A single tyrosine, set on a helix and met by both antibody chains, stood at the center of this binding site. It belongs to the target, a BRCT domain-containing protein from Mycoplasmopsis felis, and the binder was an antibody Fv. All structures and binding effects described here are computed estimates that only experiments could confirm.

Target sequence: MKKIKRKVSNTLENLTFVITGTLSESRDYFKNIIEQNGGKVTNTISKNTNYLLVGENPGSKIEKANKLNIKIINESEFNSLILK

Starting Fv: VH: QVQLQESGPGLVKPSETLSLTCTVSGGSISSSSYYWGWIRQPPGKGLEWIGSIDYSGSTYYNPSLKSRVTISVDTSKNQFSLKMNSMTAADTAVYYCARVVMFVLGGDLGGISYSFSYWGQGTLVTVSS VL: QSALTQPPSVSGAPGQRVAISCTGSSANNIENSEVHWYQQLPRTAPKLLIYGNDFRKSGVPDRFSGSQSGTSASLVITGLQPEDEADYFCQSYDSSLGRVVFGTGTKVTVL

A model of the two together, with the target as the first chain:
Amino acid sequence: MKKIKRKVSNTLENLTFVITGTLSESRDYFKNIIEQNGGKVTNTISKNTNYLLVGENPGSKIEKANKLNIKIINESEFNSLILK
Amino acid sequence: QVQLQESGPGLVKPSETLSLTCTVSGGSISSSSYYWGWIRQPPGKGLEWIGSIDYSGSTYYNPSLKSRVTISVDTSKNQFSLKMNSMTAADTAVYYCARVVMFVLGGDLGGISYSFSYWGQGTLVTVSS
Amino acid sequence: QSALTQPPSVSGAPGQRVAISCTGSSANNIENSEVHWYQQLPRTAPKLLIYGNDFRKSGVPDRFSGSQSGTSASLVITGLQPEDEADYFCQSYDSSLGRVVFGTGTKVTVL
Repeated sequence: MKKIKRKVSNTLENLTFVITGTLSESRDYFKNIIEQNGGKVTNTISKNTNYLLVGENPGSKIEKANKLNIKIINESEFNSLILK
Repeated sequence: QVQLQESGPGLVKPSETLSLTCTVSGGSISSSSYYWGWIRQPPGKGLEWIGSIDYSGSTYYNPSLKSRVTISVDTSKNQFSLKMNSMTAADTAVYYCARVVMFVLGGDLGGISYSFSYWGQGTLVTVSS
Repeated sequence: QSALTQPPSVSGAPGQRVAISCTGSSANNIENSEVHWYQQLPRTAPKLLIYGNDFRKSGVPDRFSGSQSGTSASLVITGLQPEDEADYFCQSYDSSLGRVVFGTGTKVTVL
């Protein structure tokens, strides 16, 4: 899969996302959208994580996010973040 | 795996209303990840989007058809429906229901990604007296 | 603009490469949107092959690939096989009109 990261906006600048569970399309597709809008995706939750984007059947990352007060969002809420 | 099945009459008289139902199995129509849509294809011709409904009940219609189209959802039956008023011979087509994946792409031009990830088998609707 | 422009037909022998173009207009600028591709086998429903310009749907053979550059997109089939004989449609979203737009369709014939 060719992954071309062309930035189209700064709407997600300085925001770090972790993705978990089964989403409507591939994780790489969501990573591309996030990065094209200036955001960053990491594999593990830390205190620097701003959002946990959750799909179906998320694993233990929900508990980690709650312990660190990381905001948990679904795909609809993610679309709302970009809409601005 | 999600499956979609159209049901409804195959023959509609001119000026009458088409009513079709799509039954969704293997997935929930209430999922916030998806919209649900209708597409039609006149015999031997191309594809035309009719409209879609999202998980919250908001509807989006092809502007060329908007005045005659209503899409609704029945979450208790895991179904969504199409009504199209004032049918004519030009509306003879295979009607498909489909699962929609929509993303906001961002940028100054407000890009939208809108794809049809799974389709029903289609049902032929003939408009004839 | 009501449709994306595709050639009416393309053909190739088994094992060859065919390419299908999909061209938008100034009103339907696919550069700032995404193009999706569908295969429609005879007397069947369309099936999503490629989404987001170049992402292959699960289960689609890697001989199918997509690309987008400027106002044009392309679907390429390498190693053409008899079962690839079908109609192919591109599709995007037209932000100026607020609607989904399909391409005119291309019939692929395997010789």

Numbering runs sequentially along each chain, and binder residues are marked VH or VL. That tyrosine, target Y29, was surrounded by VH F103 and S113 and by VL E34, Y51 and F55. VH V104 rested against target N79, I82 and L83, while VH S33, Y34 and Y55 reached target E75, S24 and S76, respectively. A script made each candidate from the template, meaning the best design so far.

## Candidate 1: VH S33N/D108L

Incorporating VH S33N/D108L was predicted to reduce affinity sharply. VH S33, in CDR-H1, had hydrogen-bonded to target E75, while VH D108, in CDR-H3, had no steady partner. The candidate could not be placed reliably on the target, and the effect of the longer asparagine could not be separated from that of the lost charge.

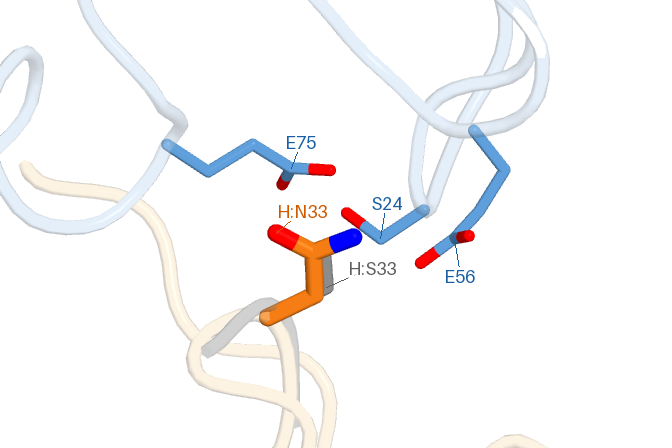
VH S33N overlaid on the template's pose, with the old side chain gray, the new one orange and target S24, E56 and E75 blue. In every panel, a dashed line is a polar contact in that particular model; some don't hold up in repeat predictions, and the text doesn't count them.

## Candidate 2: VH L105P

Relative to the template, VH L105P was expected to bind far worse. This CDR-H3 leucine had made a backbone hydrogen bond to target N37, and with proline no convincing binding mode emerged. Proline restricts the backbone and offers a smaller side chain, either of which may have unsettled the loop.

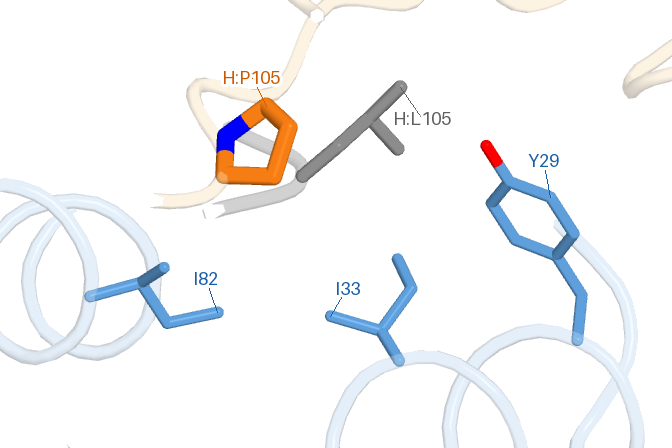
VH L105P overlaid on the template's pose, near target Y29, I33 and I82.

## Candidate 3: VH L105M

Against the target, VH L105M made for a far worse predicted binder. Methionine is hydrophobic too and should permit the same backbone bond to target N37, yet the complex became uncertain. The contacts did not explain this, though leucine's branched shape may have mattered.

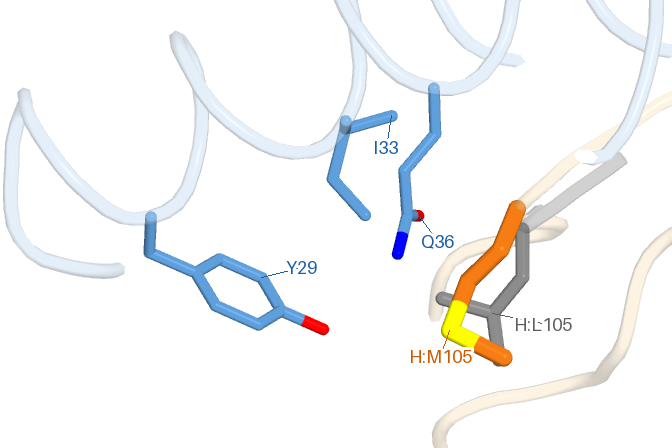
VH L105M beside target Y29, I33 and Q36.

## Candidate 4: VH Y55W/F103Q

Introducing VH Y55W/F103Q greatly lowered the computed affinity. VH Y55, in CDR-H2, had touched and hydrogen-bonded to target S76, and VH F103, in CDR-H3, had nestled among target E25, Y29, F30 and I33. With one ring enlarged and the other replaced by a polar amide, this candidate found no dependable pose.

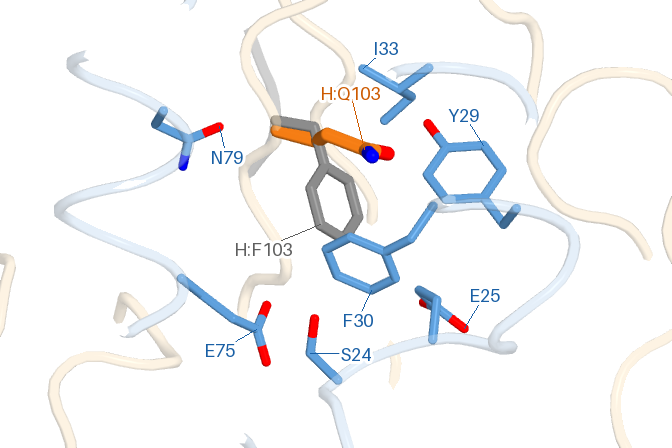
VH F103Q overlaid on the template's pose, with target residues including Y29, F30, I33 and N79.

## Candidate 5: VH Y114I

Compared with the template, VH Y114I was predicted to bind better. Neither tyrosine nor isoleucine at this CDR-H3 position made steady contact with the target. Elsewhere, VH V101 lost touch with target E25, and VH S113 lost its hydrogen bond to target Y29. The contacts thus offered no explanation, although a smaller, branched side chain might have changed how the loop sat. This candidate became the template.

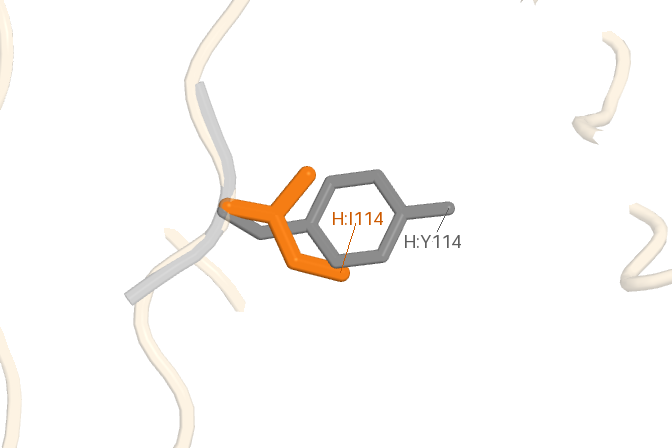
VH Y114I, with no target residue near enough to be drawn.

## Candidate 6: VH M102L/V104T

VH M102L/V104T made for a much weaker binder in the model. Both original CDR-H3 residues had formed backbone hydrogen bonds to target N79, and VH V104 had also pressed against target N79, I82 and L83. No trustworthy pose remained. Threonine's hydroxyl may have suited that largely hydrophobic patch poorly, but neither substitution was tested alone.

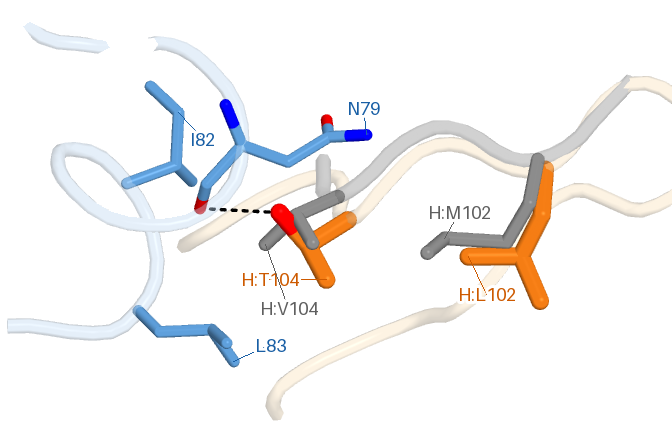
VH M102L/V104T with target N79, I82 and L83.

## Candidate 7: VH L105P

Incorporating VH L105P, now alongside VH I114, was predicted to reduce affinity. This time there was a pose to inspect: proline kept the backbone hydrogen bond to target N37 and added one to target Q36, but VH F103 came away from target I33. A reshaped loop may have lost more in packing than it gained in hydrogen bonding.

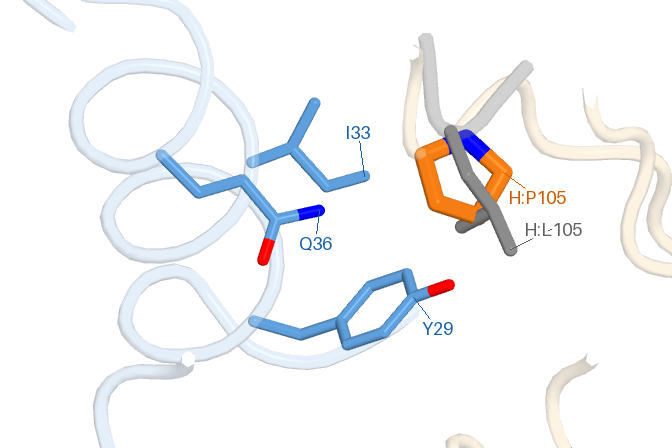
VH L105P near target Y29, I33 and Q36.

## Candidate 8: VH Y34T/V101H

Relative to the template, VH Y34T/V101H was expected to bind much less well. VH Y34 in CDR-H1 and VH V101 in CDR-H3 had both leaned on target S24. Shrinking one while making the other larger and more polar may have spoiled that shared fit, though the new complex was too uncertain to tell.

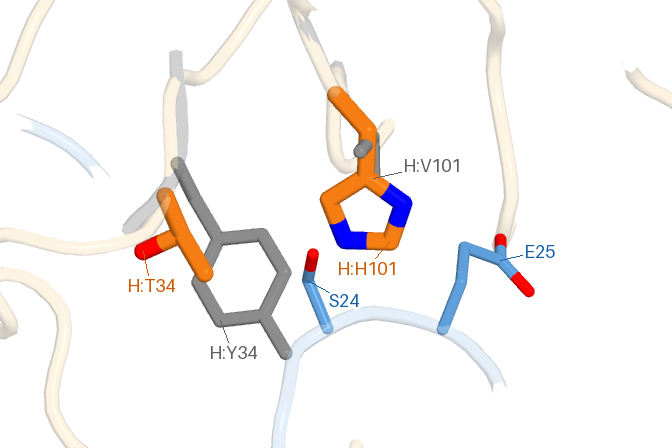
VH Y34T/V101H beside target S24 and E25.

## Candidate 9: VH S33Y

Against this target, VH S33Y gave a far poorer predicted binder. In the current template the serine only grazed target S24 and E75, and the tyrosine version had no reliable placement. A broad, rigid ring may have been hard to accommodate there.

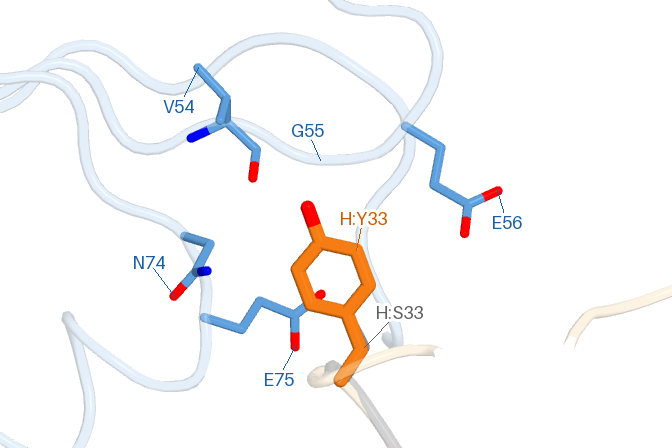
VH S33Y overlaid on the template's pose, with target residues including E56, N74 and E75.

## Candidate 10: VH Y55F/VL F55Y

Adding VH Y55F/VL F55Y lowered the modelled affinity. Without its hydroxyl, VH F55 lost the faint contact with target S76. In CDR-L2, VL Y55 gained a hydroxyl and stayed against target D28 and Y29, but no longer met target N32. Either loss could have contributed.

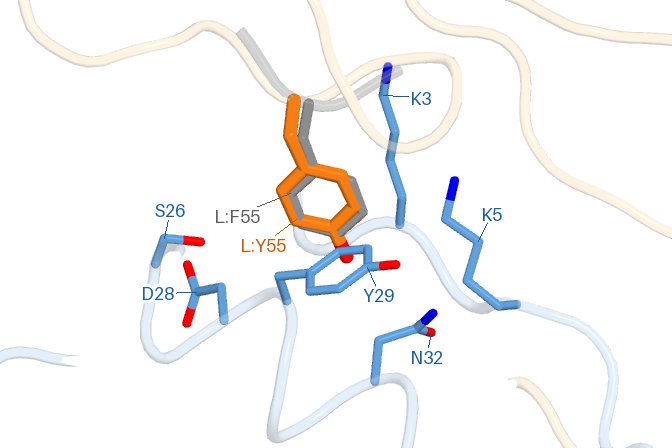
VL F55Y with target residues including D28, Y29 and N32.

## Candidate 11: VH S115L

Next to the template, VH S115L was predicted to bind far worse. This CDR-H3 serine had just brushed target E25, and with leucine the Fv found no credible position. A small hydroxyl is a natural neighbor for a carboxylate, whereas a bulky hydrocarbon may have crowded it or kept it from water.

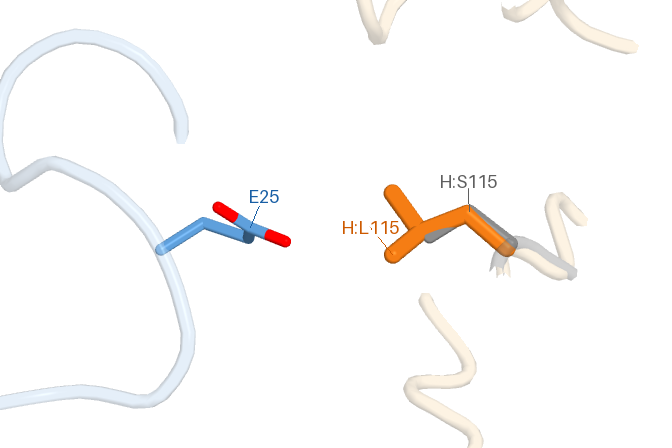
VH S115L overlaid on the template's pose, beside target E25.

## Candidate 12: VH V104G/VL E34L

VH V104G/VL E34L made for a much worse computed binder. Glycine removed the side chain that had covered target I82 and L83, while leucine removed the CDR-L1 carboxylate that had hydrogen-bonded to target Y29. The pose was left unresolved, and either substitution might have been responsible.

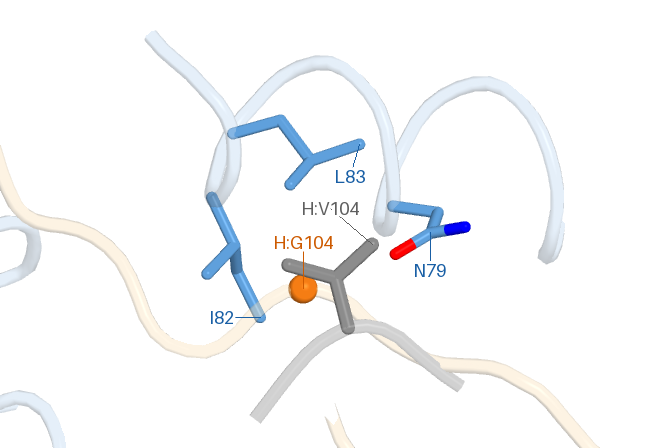
VH V104G with target N79, I82 and L83.

## Candidate 13: VL E34D/F55Y

Incorporating VL E34D/F55Y was expected to weaken binding. The shorter VL D34 still hydrogen-bonded to target Y29 but no longer lay against it, and VL Y55 again lacked the contact with target N32. A new hydrogen bond between VH S32 and target N74 apparently did not make up for the lost packing.

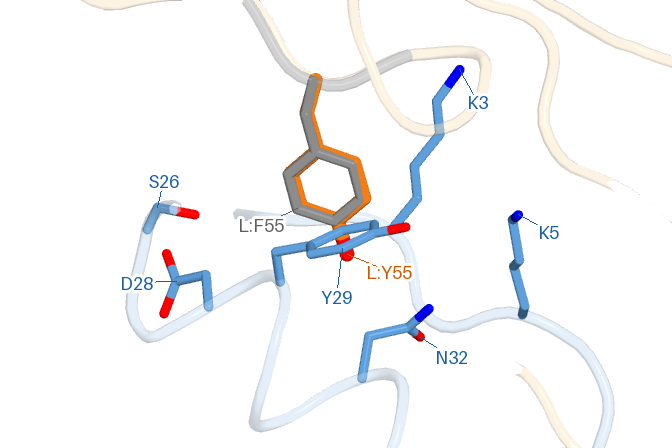
VL F55Y near target D28, Y29 and N32, with target K3, K5 and S26 also drawn.

## Candidate 14: VH S33R/VL D54Y

Relative to the template, VH S33R/VL D54Y was predicted to bind about the same. The long, flexible arginine formed a salt bridge with target E56, lay along target E56 and E75, and hydrogen-bonded to the backbone of target T22. In CDR-L2, VL D54Y traded a salt bridge with target K5 for packing against target K3. Gain and loss may have cancelled, and the template stayed unchanged.

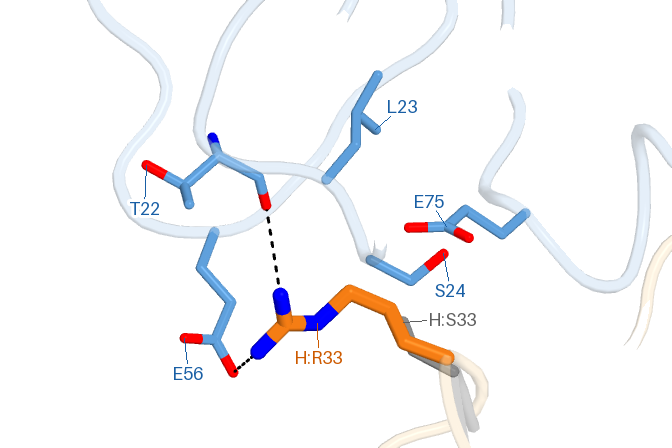
VH S33R among target T22, L23, S24, E56 and E75.

## Candidate 15: VH Y55W/F103Q

Against the target, VH Y55W/F103Q now made for a far better predicted binder. The broad ring of VH W55 settled on target S76, which the tyrosine had only skimmed. VH Q103 gave up target E25 and F30 but stayed against target Y29 and I33, and it hydrogen-bonded to target N79, as a phenyl ring cannot. VH V101 regained target E25, while VH M102 lost its backbone bond to target N79 and VL K57 its salt bridge with target E25.

Neither substitution could be credited alone. The same pair had fared very badly in candidate 4, which differed only in lacking VH Y114I, so its predicted benefit depended on that earlier change. This candidate became the template.

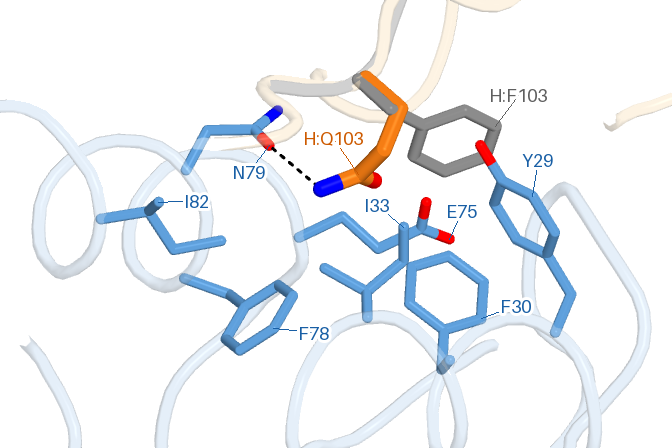
VH F103Q with target residues including Y29, I33 and N79.

## What the predictions favor

The best design overall was candidate 15, carrying VH Y55W/F103Q/Y114I. It was predicted to bind far better than the starting Fv, with moderate confidence in its interface.

Final Fv: VH: QVQLQESGPGLVKPSETLSLTCTVSGGSISSSSYYWGWIRQPPGKGLEWIGSIDWSGSTYYNPSLKSRVTISVDTSKNQFSLKMNSMTAADTAVYYCARVVMQVLGGDLGGISISFSYWGQGTLVTVSS VL: QSALTQPPSVSGAPGQRVAISCTGSSANNIENSEVHWYQQLPRTAPKLLIYGNDFRKSGVPDRFSGSQSGTSASLVITGLQPEDEADYFCQSYDSSLGRVVFGTGTKVTVL

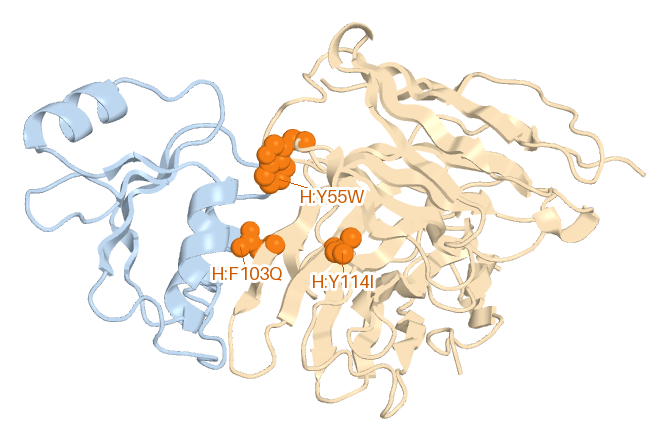
The whole final complex, with the target pale blue, the binder pale orange and the side chains of VH Y55W/F103Q/Y114I as orange spheres.

The predictions favor enclosing target Y29 with aromatic rings at VL Y51 and F55 and a full-length glutamate at VL E34. In CDR-H3, they favor a hydrophobic VH V104 against target I82 and L83, leucine at VH 105 by target N37, and a small polar VH S115 by target E25. VH Y34 and V101 cover target S24, and the acidic VL D54 pairs with target K3 and K5. Glutamine at VH 103 and tryptophan at VH 55 are favored together, provided isoleucine has replaced tyrosine at VH 114.

The clearest things to avoid are proline or methionine at VH 105, tyrosine at VH 33 and leucine at VH 115, each tested singly. Threonine or glycine at VH 104, leucine or aspartate at VL 34 and tyrosine at VL 55 also look unfavorable, although that evidence comes only from paired substitutions.